# Shaping a minibinder for a bacterial transcriptional repressor

A tyrosine sits amid a helical patch of this target, with an arginine beside it and a histidine one turn farther along. The target is a transcriptional repressor from the candidate phyla of Bacteria, and the binder is a 74-residue miniprotein. Every structure and binding effect described here, however plausible, is a prediction and has not been measured.

Target sequence: MQTTLLKERLKAHGMSITKPRTRIFEYFLMAERPVTIQELVAENNTIHYATIYRTIHSLMQAGVIQQVPIGFTYTYELSDVFKPHHHHVTCEVCHKSMIVHSRDIENLMHRVTIQAGMQPTRHHFEAYGICQACVSE

Starting binder: PSLREFLDILLQIAHRHQSDPELSDAAEKIYAAVEDIHDKGENVTVAQLIERLRAMGDPGVDQLVDETEAALNQ

Predicted starting complex, target first:
């Protein structure tokens, strides 16, 4: 199902489905947080690094992935077409993450962007805490 | 600089500009050229790679090569 949608998005942008494109897409399906290109290169070492750069470029052009700025760097994640409206809450001690889906978060981010005088396009929300296991140790 | 060092900087610069509509195609051409050299097992020097990239006649590619050379002159 997800691979069929991938193929349709690639075809709509004049692109074919390839093994690197499929492998990197599947990596993003399993990813629990946005990743840097350096992390992609390190974690997909059977793919040559120039191929990873090229694959990221093509997946961005096709709208399969989107860029997420974090500090002074960029990370990547699946676009809303494939993985809509998910956010992470991370334990600062053990680094386990939970995905949070909340309409209230979406409405708040939309509203504050408009109140700041901007047209909403995308947002990033991340929360940190200490999970119950780490608090009780 | 070694070929690997040059390639690392070249690819990082191309990646930095790949969302710029004027440089997006140039970035793709650079990625494709580096991938092709690897897939064919070619042994190229930095000078040979630069000559090949500039022979494309693409001002965007030339700009990205210029930026790479400038970064390595630091």
């Amino acid at each position: 199902m997800q691979t069929t949608l991938l193929k349709e998005r690639l075809k709509a942008h004049g692109m074919s489905i390839t093994k690197p494109r499929t492998r990197i897409f599947e990596y993003f399906l399993m990813a629990e947080r946005p990743v840097t290109i350096q992390e992609l290169v390190a974690e997909n070492n059977t793919i040559h690094y120039a191929t990873i750069y090229r694959t990221i470029h093509s997946l961005m052009q096709a709208g399969v992935i989107q860029q997420v700025p974090i500090g002074f760097t960029y990370t990547y994640e699946l676009s809303d077409v494939f993985k809509p409206h998910h956010h992470h809450v991370t334990c600062e001690v053990c680094h386990k993450s939970m995905i949070v889906h909340s309409r209230d978060i979406e409405n708040l981010m939309h509203r504050v962007t408009i109140q700041a005088g901007m047209q909403p396009t995308r947002h990033h929300f991340e929360a940190y805490g200490i999970c119950q296991a780490c608090v009780s140790e | 600089p070694s070929l690997r060092e040059f390639l690392d900087i070249l690819l990082q610069i191309a990646h930095r500009h790949q969302s710029d509509p004027e440089l997006s195609d140039a970035a793709e051409k650079i990625y494709a050229a580096v991938e092709d050299i690897h897939d064919k097992g070619e042994n190229v020097t930095v000078a040979q790679l630069i000559e090949r990239l500039r022979a494309m006649g693409d001002p965007g590619v030339d700009q990205l090569v210029d930026e790479t050379e400038a970064a390595l002159n630091q």

At the outset, the binder's first helix lies against target Tyr49, Ala50 and Tyr53, while its second runs past target His48, Thr51, Arg54 and His57. Each variant makes substitutions in the running best binder and is compared with it.

## 1. L11R/H38L

L11R/H38L ranks far lower than the start. Binder Leu11 in the first helix had covered target Tyr49, Ala50 and Tyr53, and binder His38 in the second had touched target His48. The variant has no reliable placement. Putting a charge into a largely nonpolar contact may be costly, though either substitution could be responsible.

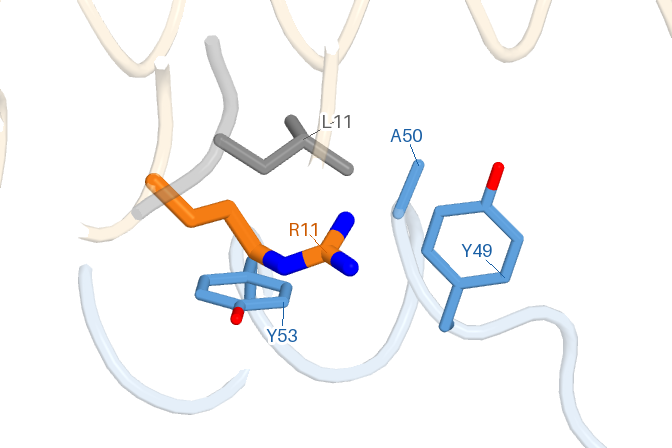
L11R, laid onto the earlier pose by target Tyr49, Ala50 and Tyr53, with the old side chain gray, the new one orange and target residues blue. These views use one predicted model apiece and draw its polar contacts as dashes; the text goes by what most predictions agree on, which may be fewer bonds.

## 2. D8S/A32I

D8S/A32I ranks higher and becomes the running best. Binder Asp8 in the first helix only grazed target Tyr49, whereas serine rests against target Tyr53. In the second helix, isoleucine turns a marginal contact with target Arg54 into real packing, plausibly against the arginine's hydrocarbon stem. Binder Ser24 gains a backbone hydrogen bond to target His57 but loses its bond to target Gln61.

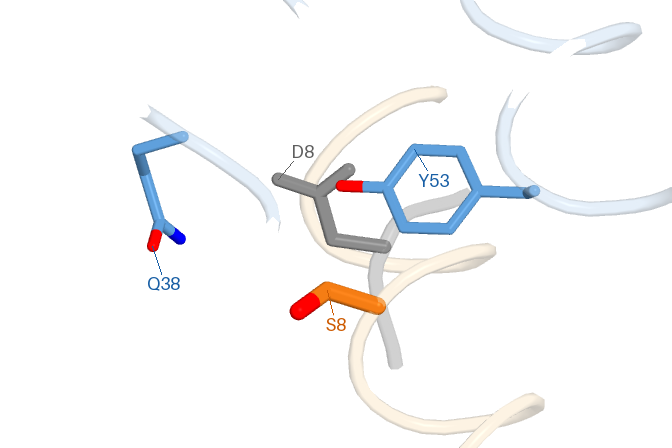
D8S near target Gln38 and Tyr53, with the old binder laid onto the new pose.

## 3. S8D

S8D ranks higher still and is carried forward. The restored aspartate keeps the contact with target Tyr53 and adds a hydrogen bond, for which a carboxylate and a phenolic hydroxyl are well matched. Binder Ser24 also recovers its bond to target Gln61. Only A32I now separates this design from the start, which suggests that isoleucine drove the previous gain.

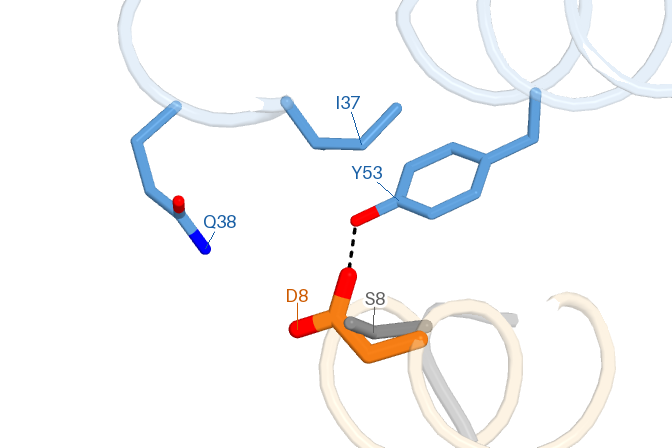
S8D with target Ile37, Gln38 and Tyr53.

## 4. R4F/E28Y

With R4F/E28Y, the design ranks far lower and cannot be placed with confidence. Binder Arg4 in the first helix had leaned on target Tyr49, and binder Glu28 in the second had formed a salt bridge with target Arg54. Tyrosine cannot supply that negative charge, which is one possible cause.

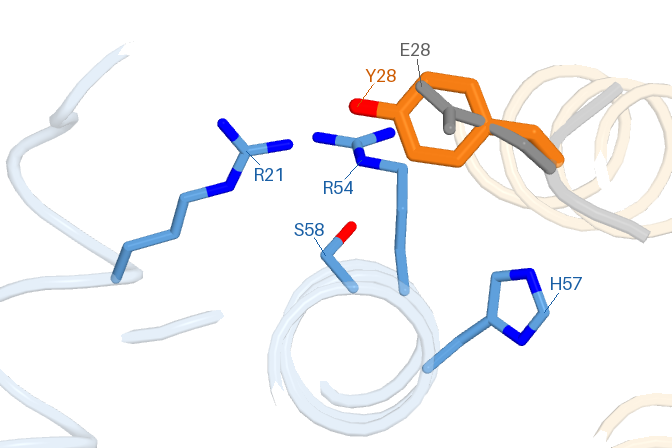
E28Y with target Arg21, Arg54, His57 and Ser58.

## 5. L7V/A27W

L7V/A27W also ranks much lower, leaving the binding mode uncertain. Binder Leu7 in the first helix had reached target Tyr49, Ala50 and Tyr53, while binder Ala27 in the second sat against target His57. Valine may be too short for the first role, or tryptophan too bulky for the second.

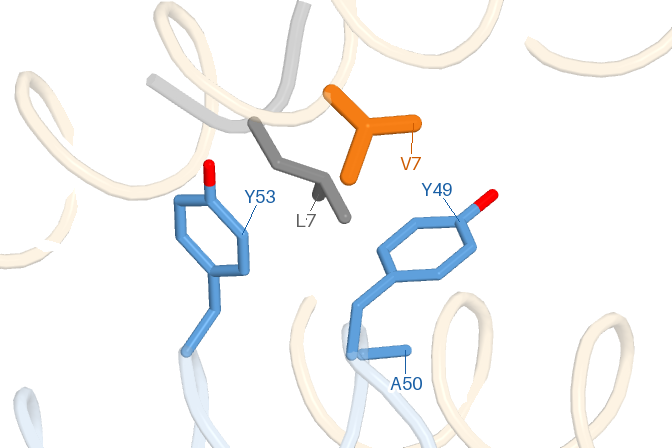
L7V, laid onto the earlier pose beside target Tyr49, Ala50 and Tyr53.

## 6. L7Y/E35R

The L7Y/E35R variant ranks far lower, again without a dependable pose. Binder Glu35 in the second helix had touched target Ala50, hydrogen-bonded to target Thr51 and paired with target Arg54. Arginine there would bring like charges together, and tyrosine may overfill the space binder Leu7 occupied.

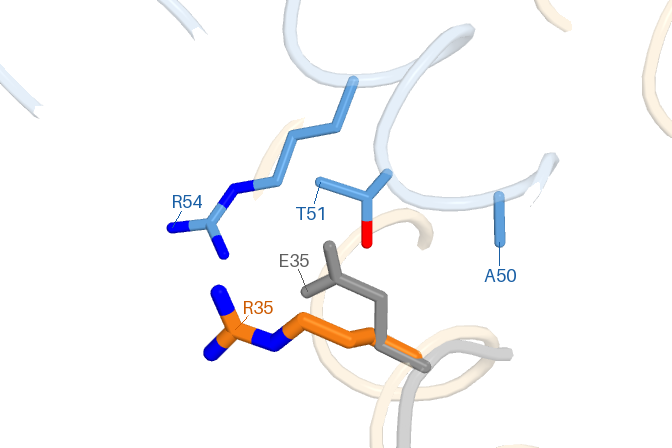
E35R, laid onto the earlier pose beside target Ala50, Thr51 and Arg54.

## 7. I32A/E35M

I32A/E35M ranks well below the running best. Binder Ala32 only brushes target Arg54. Binder Met35 still touches target Thr51, but the glutamate's hydrogen bond, salt bridge and contact with target Ala50 are gone. Both substitutions thus reduce contact with the same arginine, and their effects cannot be separated here.

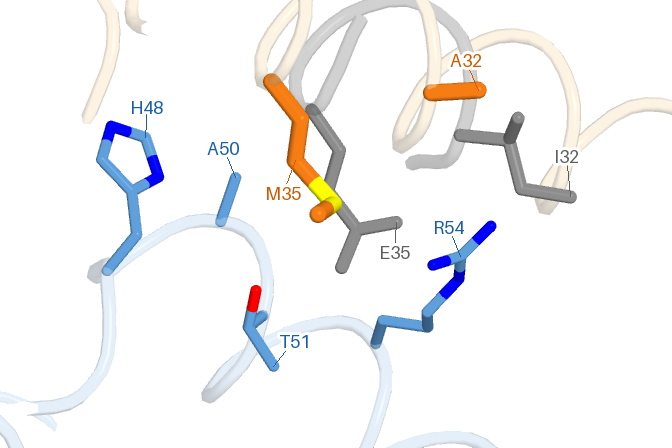
E35M and I32A with target His48, Ala50, Thr51 and Arg54.

## 8. H38Q

On its own, H38Q ranks far lower. The histidine had hydrogen-bonded to target His48, whereas glutamine touches target His48 and Tyr49 and bonds to the backbone of target Ala50. The pose shifts: binder Leu7 leaves target Ala50 and Tyr53, and binder Asp8 loses its bond to Tyr53. These losses appear to outweigh new contacts made by binder Leu11 and His15.

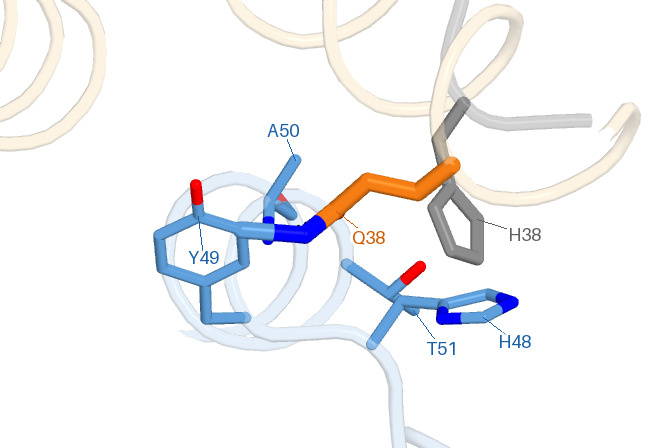
H38Q with target His48, Tyr49, Ala50 and Thr51.

## 9. D8E/A27G

D8E/A27G ranks much lower. Binder Glu8 does not keep the aspartate's hold on target Tyr53, and binder Gly27 loses target His57. The binder shifts, with its Leu7 again leaving target Ala50 and Tyr53. The longer acid may misplace its carboxylate, while glycine removes a contacting methyl group and tends to loosen helices.

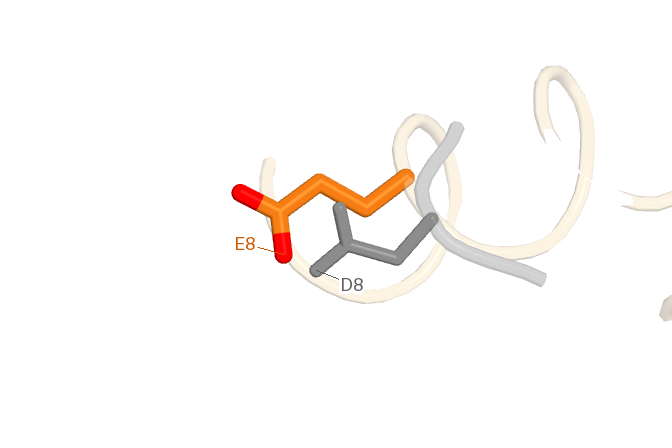
D8E, with the old binder laid onto the new pose and no target residue close enough to draw.

## 10. E28D/Y31F

E28D/Y31F ranks higher and takes over as the running best. Binder Asp28 keeps the salt bridge to target Arg54 while giving up the glutamate's packing there. Binder Phe31, in the middle of the second helix, meets target Tyr53, Arg54 and His57 just as tyrosine did. Both charge and ring survive, but the contacts do not explain the gain.

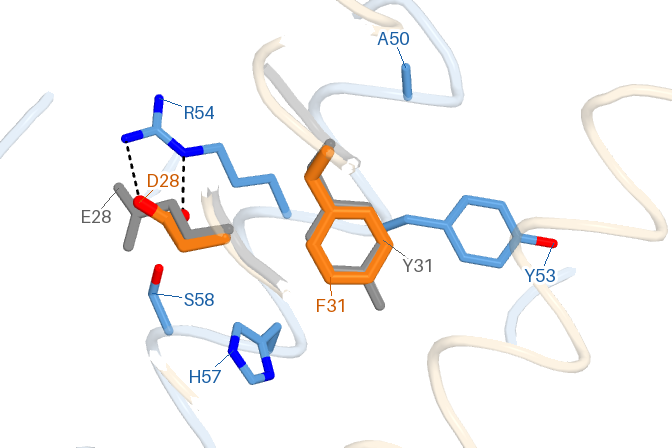
Y31F and E28D with target Ala50, Tyr53, Arg54, His57 and Ser58.

## 11. Q12K/S24Y

For Q12K/S24Y, the ranking is far lower. Binder Gln12 in the first helix had hydrogen-bonded to Gln67 and Tyr76 on the target's strands, and lysine keeps only the contact with target Tyr74. Binder Tyr24 preserves the serine's interactions and adds packing against target His57. The loss of glutamine's amide, which both donates and accepts hydrogen bonds, is the more visible suspect.

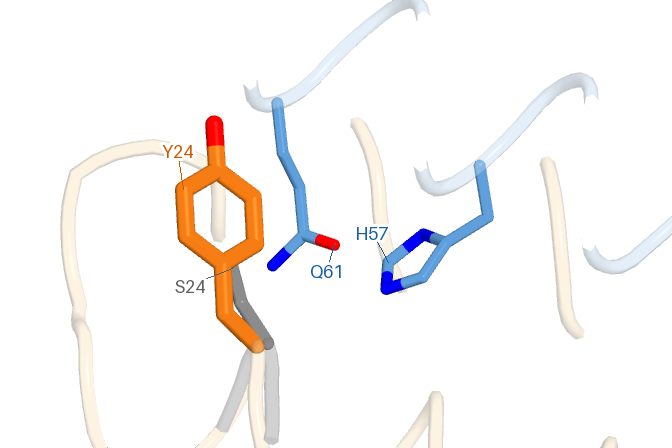
S24Y with target His57 and Gln61.

## 12. S24E/D25L

S24E/D25L ranks lower. Early in the second helix, binder Glu24 hydrogen-bonds to target His57 and Gln61, replacing the serine's backbone bond to His57. Neither residue at binder position 25 makes lasting contact. Meanwhile binder His15 loses target Gln67 and binder Ala27 loses target His57, so the new bonds may come at the expense of nearby fit.

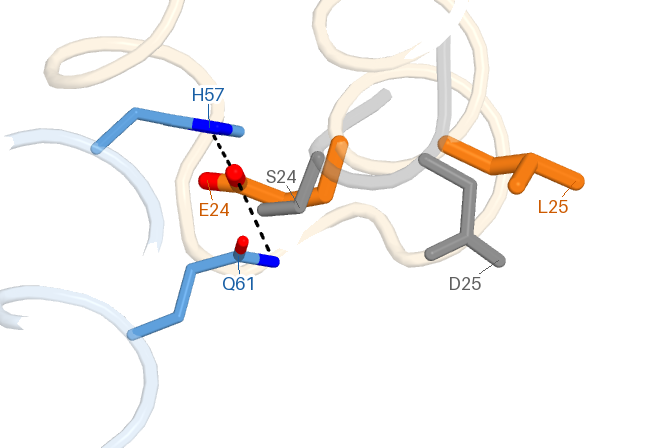
S24E and D25L with target His57 and Gln61.

## 13. A27V/F31V

A27V/F31V ranks far lower and yields no trustworthy complex. Valine is unlikely to span target Tyr53, Arg54 and His57 as binder Phe31 did, and it may crowd His57 where binder Ala27 fitted. Two beta-branched residues a turn apart could also weaken the helix.

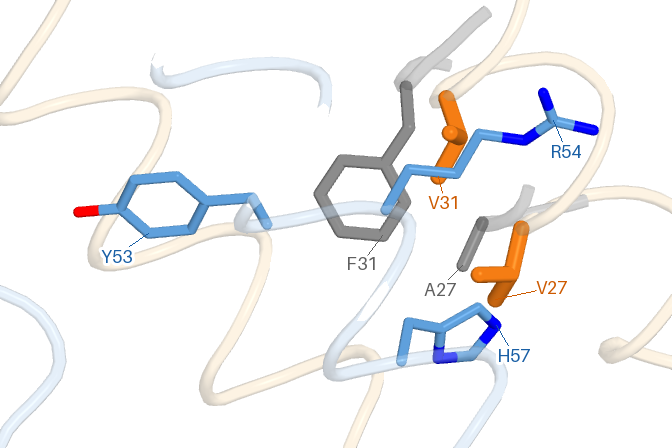
F31V and A27V, laid onto the earlier pose beside target Tyr53, Arg54 and His57.

## 14. E35D/H38E

The E35D/H38E pair ranks much lower, with the binder's position unresolved. Aspartate keeps the charge of binder Glu35 but may be too short to reach both target Thr51 and Arg54. Glutamate also replaces the binder histidine that bonded to target His48, so the cause remains open.

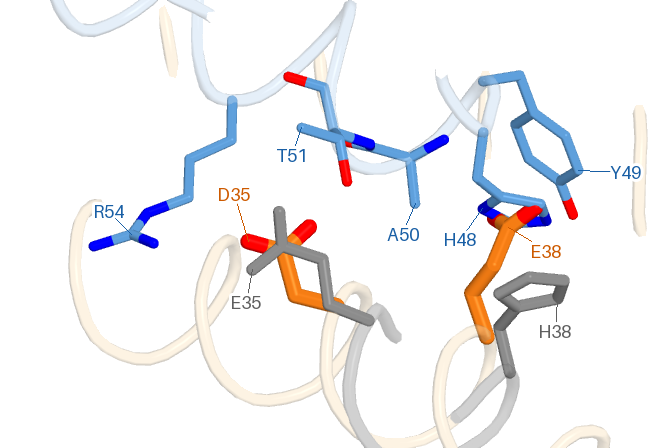
E35D and H38E, laid onto the earlier pose beside target His48, Tyr49, Ala50, Thr51 and Arg54.

## 15. D8F/E35W

D8F/E35W ranks far lower, and no credible pose emerges. Binder Asp8 had bonded to target Tyr53, and binder Glu35 to target Thr51 and Arg54. Large aromatic rings offer surface area, but probably cannot stand in for these carboxylates.

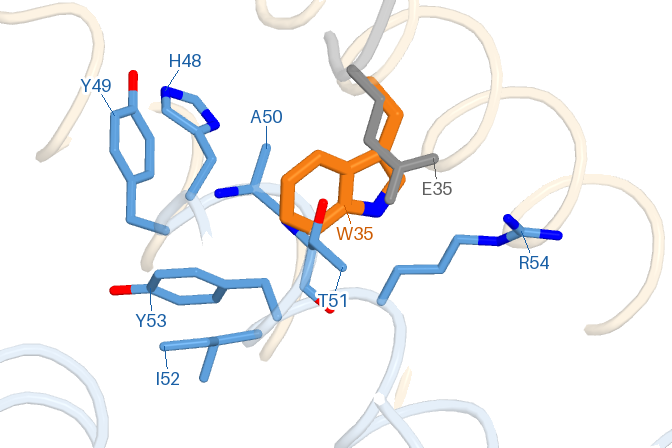
E35W, laid onto the earlier pose beside target His48 through Arg54.

## 16. I32A/H38Q

I32A/H38Q ranks higher and is the new running best. Binder Ala32 maintains contact with target Arg54. Binder Gln38 touches target His48 and Tyr49 and hydrogen-bonds to the backbone of both Tyr49 and Ala50. Binder Asp39 takes over the bond to target His48, although binder Glu35 loses contact with target Ala50.

Both substitutions appeared earlier in variants that ranked far lower. This time binder Glu35 is intact, and the glutamine is accompanied by binder Asp28, Phe31 and Ala32, without the earlier shift in pose. Its value seems to depend on these neighbors.

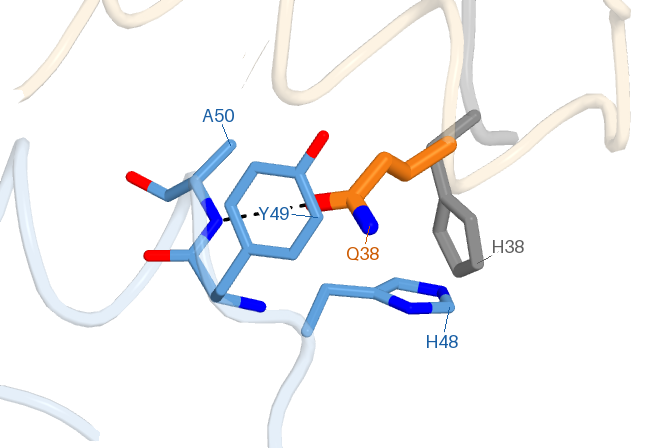
H38Q with target His48, Tyr49 and Ala50.

## 17. Q18H/F31I

Q18H/F31I ranks far lower and has no well-defined placement. Binder Gln18, in a loop, had only skimmed target Gln61, whereas binder Phe31 lay against target Tyr53, Arg54 and His57. Losing the ring is the likelier cause, since isoleucine is hydrophobic but lacks a broad, flat face.

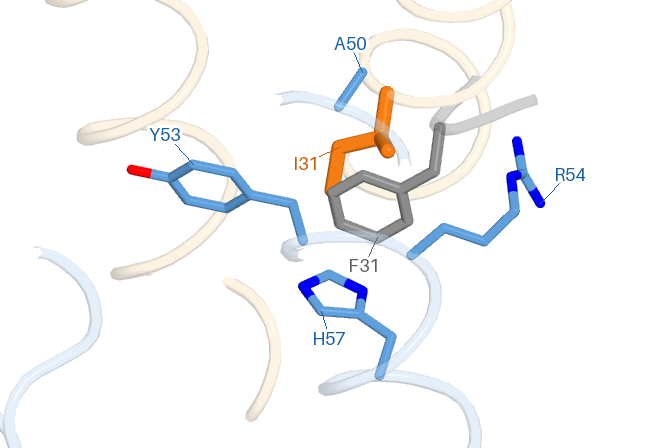
F31I with target Ala50, Tyr53, Arg54 and His57.

## 18. A14S/D39S

A14S/D39S ranks about level, so the running best stays. In the first helix, binder Ser14 bonds to target His57, which alanine hardly reached, while binder Ser39 gives up the bond to target His48. Binder His15 gains a bond to target Tyr76, and binder Leu11 loses target Met60. The gains and losses may simply cancel.

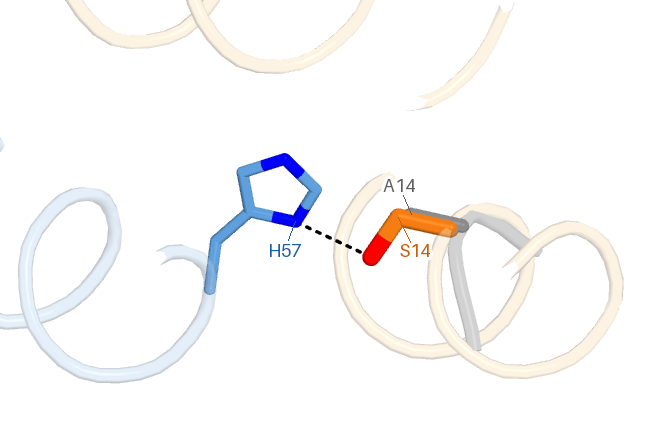
A14S with target His57.

## What this target wants from a binder

The best design overall is variant 16: PSLREFLDILLQIAHRHQSDPELSDAADKIFAAVEDIQDKGENVTVAQLIERLRAMGDPGVDQLVDETEAALNQ

It ranks far higher than the start and has a confidently predicted interface. With positions 8 and 32 back at their original residues, it differs only by E28D/Y31F/H38Q.

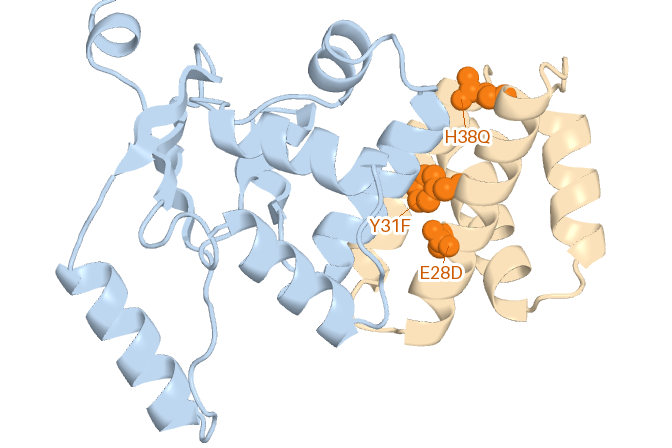
The final complex, with the target pale blue, the binder pale orange and side chains that differ from the start as orange spheres.

The predictions favor a nonpolar center. Binder Phe31 spans target Tyr53, Arg54 and His57, binder Leu7 covers target Tyr49, Ala50 and Tyr53, and binder Leu11 reaches target Tyr53, Ile56, His57 and Met60. A small alanine at binder position 27 suits the space beside target His57.

Around this center, they favor polar groups with the proper reach. Binder Asp28 and Glu35 pair with target Arg54, with Glu35 also bonding to target Thr51, and binder Asp8 bonds to target Tyr53. Binder Gln12 engages the target's strands, and binder Ser24 meets target His57 and Gln61. Binder Gln38 bonds to the backbone of target Tyr49 and Ala50, but is favored only alongside the final second-helix residues.

The predictions argue against removing the acids facing target Arg54, replacing the ring at binder position 31 with a branched side chain, putting a charge at position 11, or resizing positions 7 and 27. These warnings all come from paired substitutions, so each is an inference about the position and needs testing alone.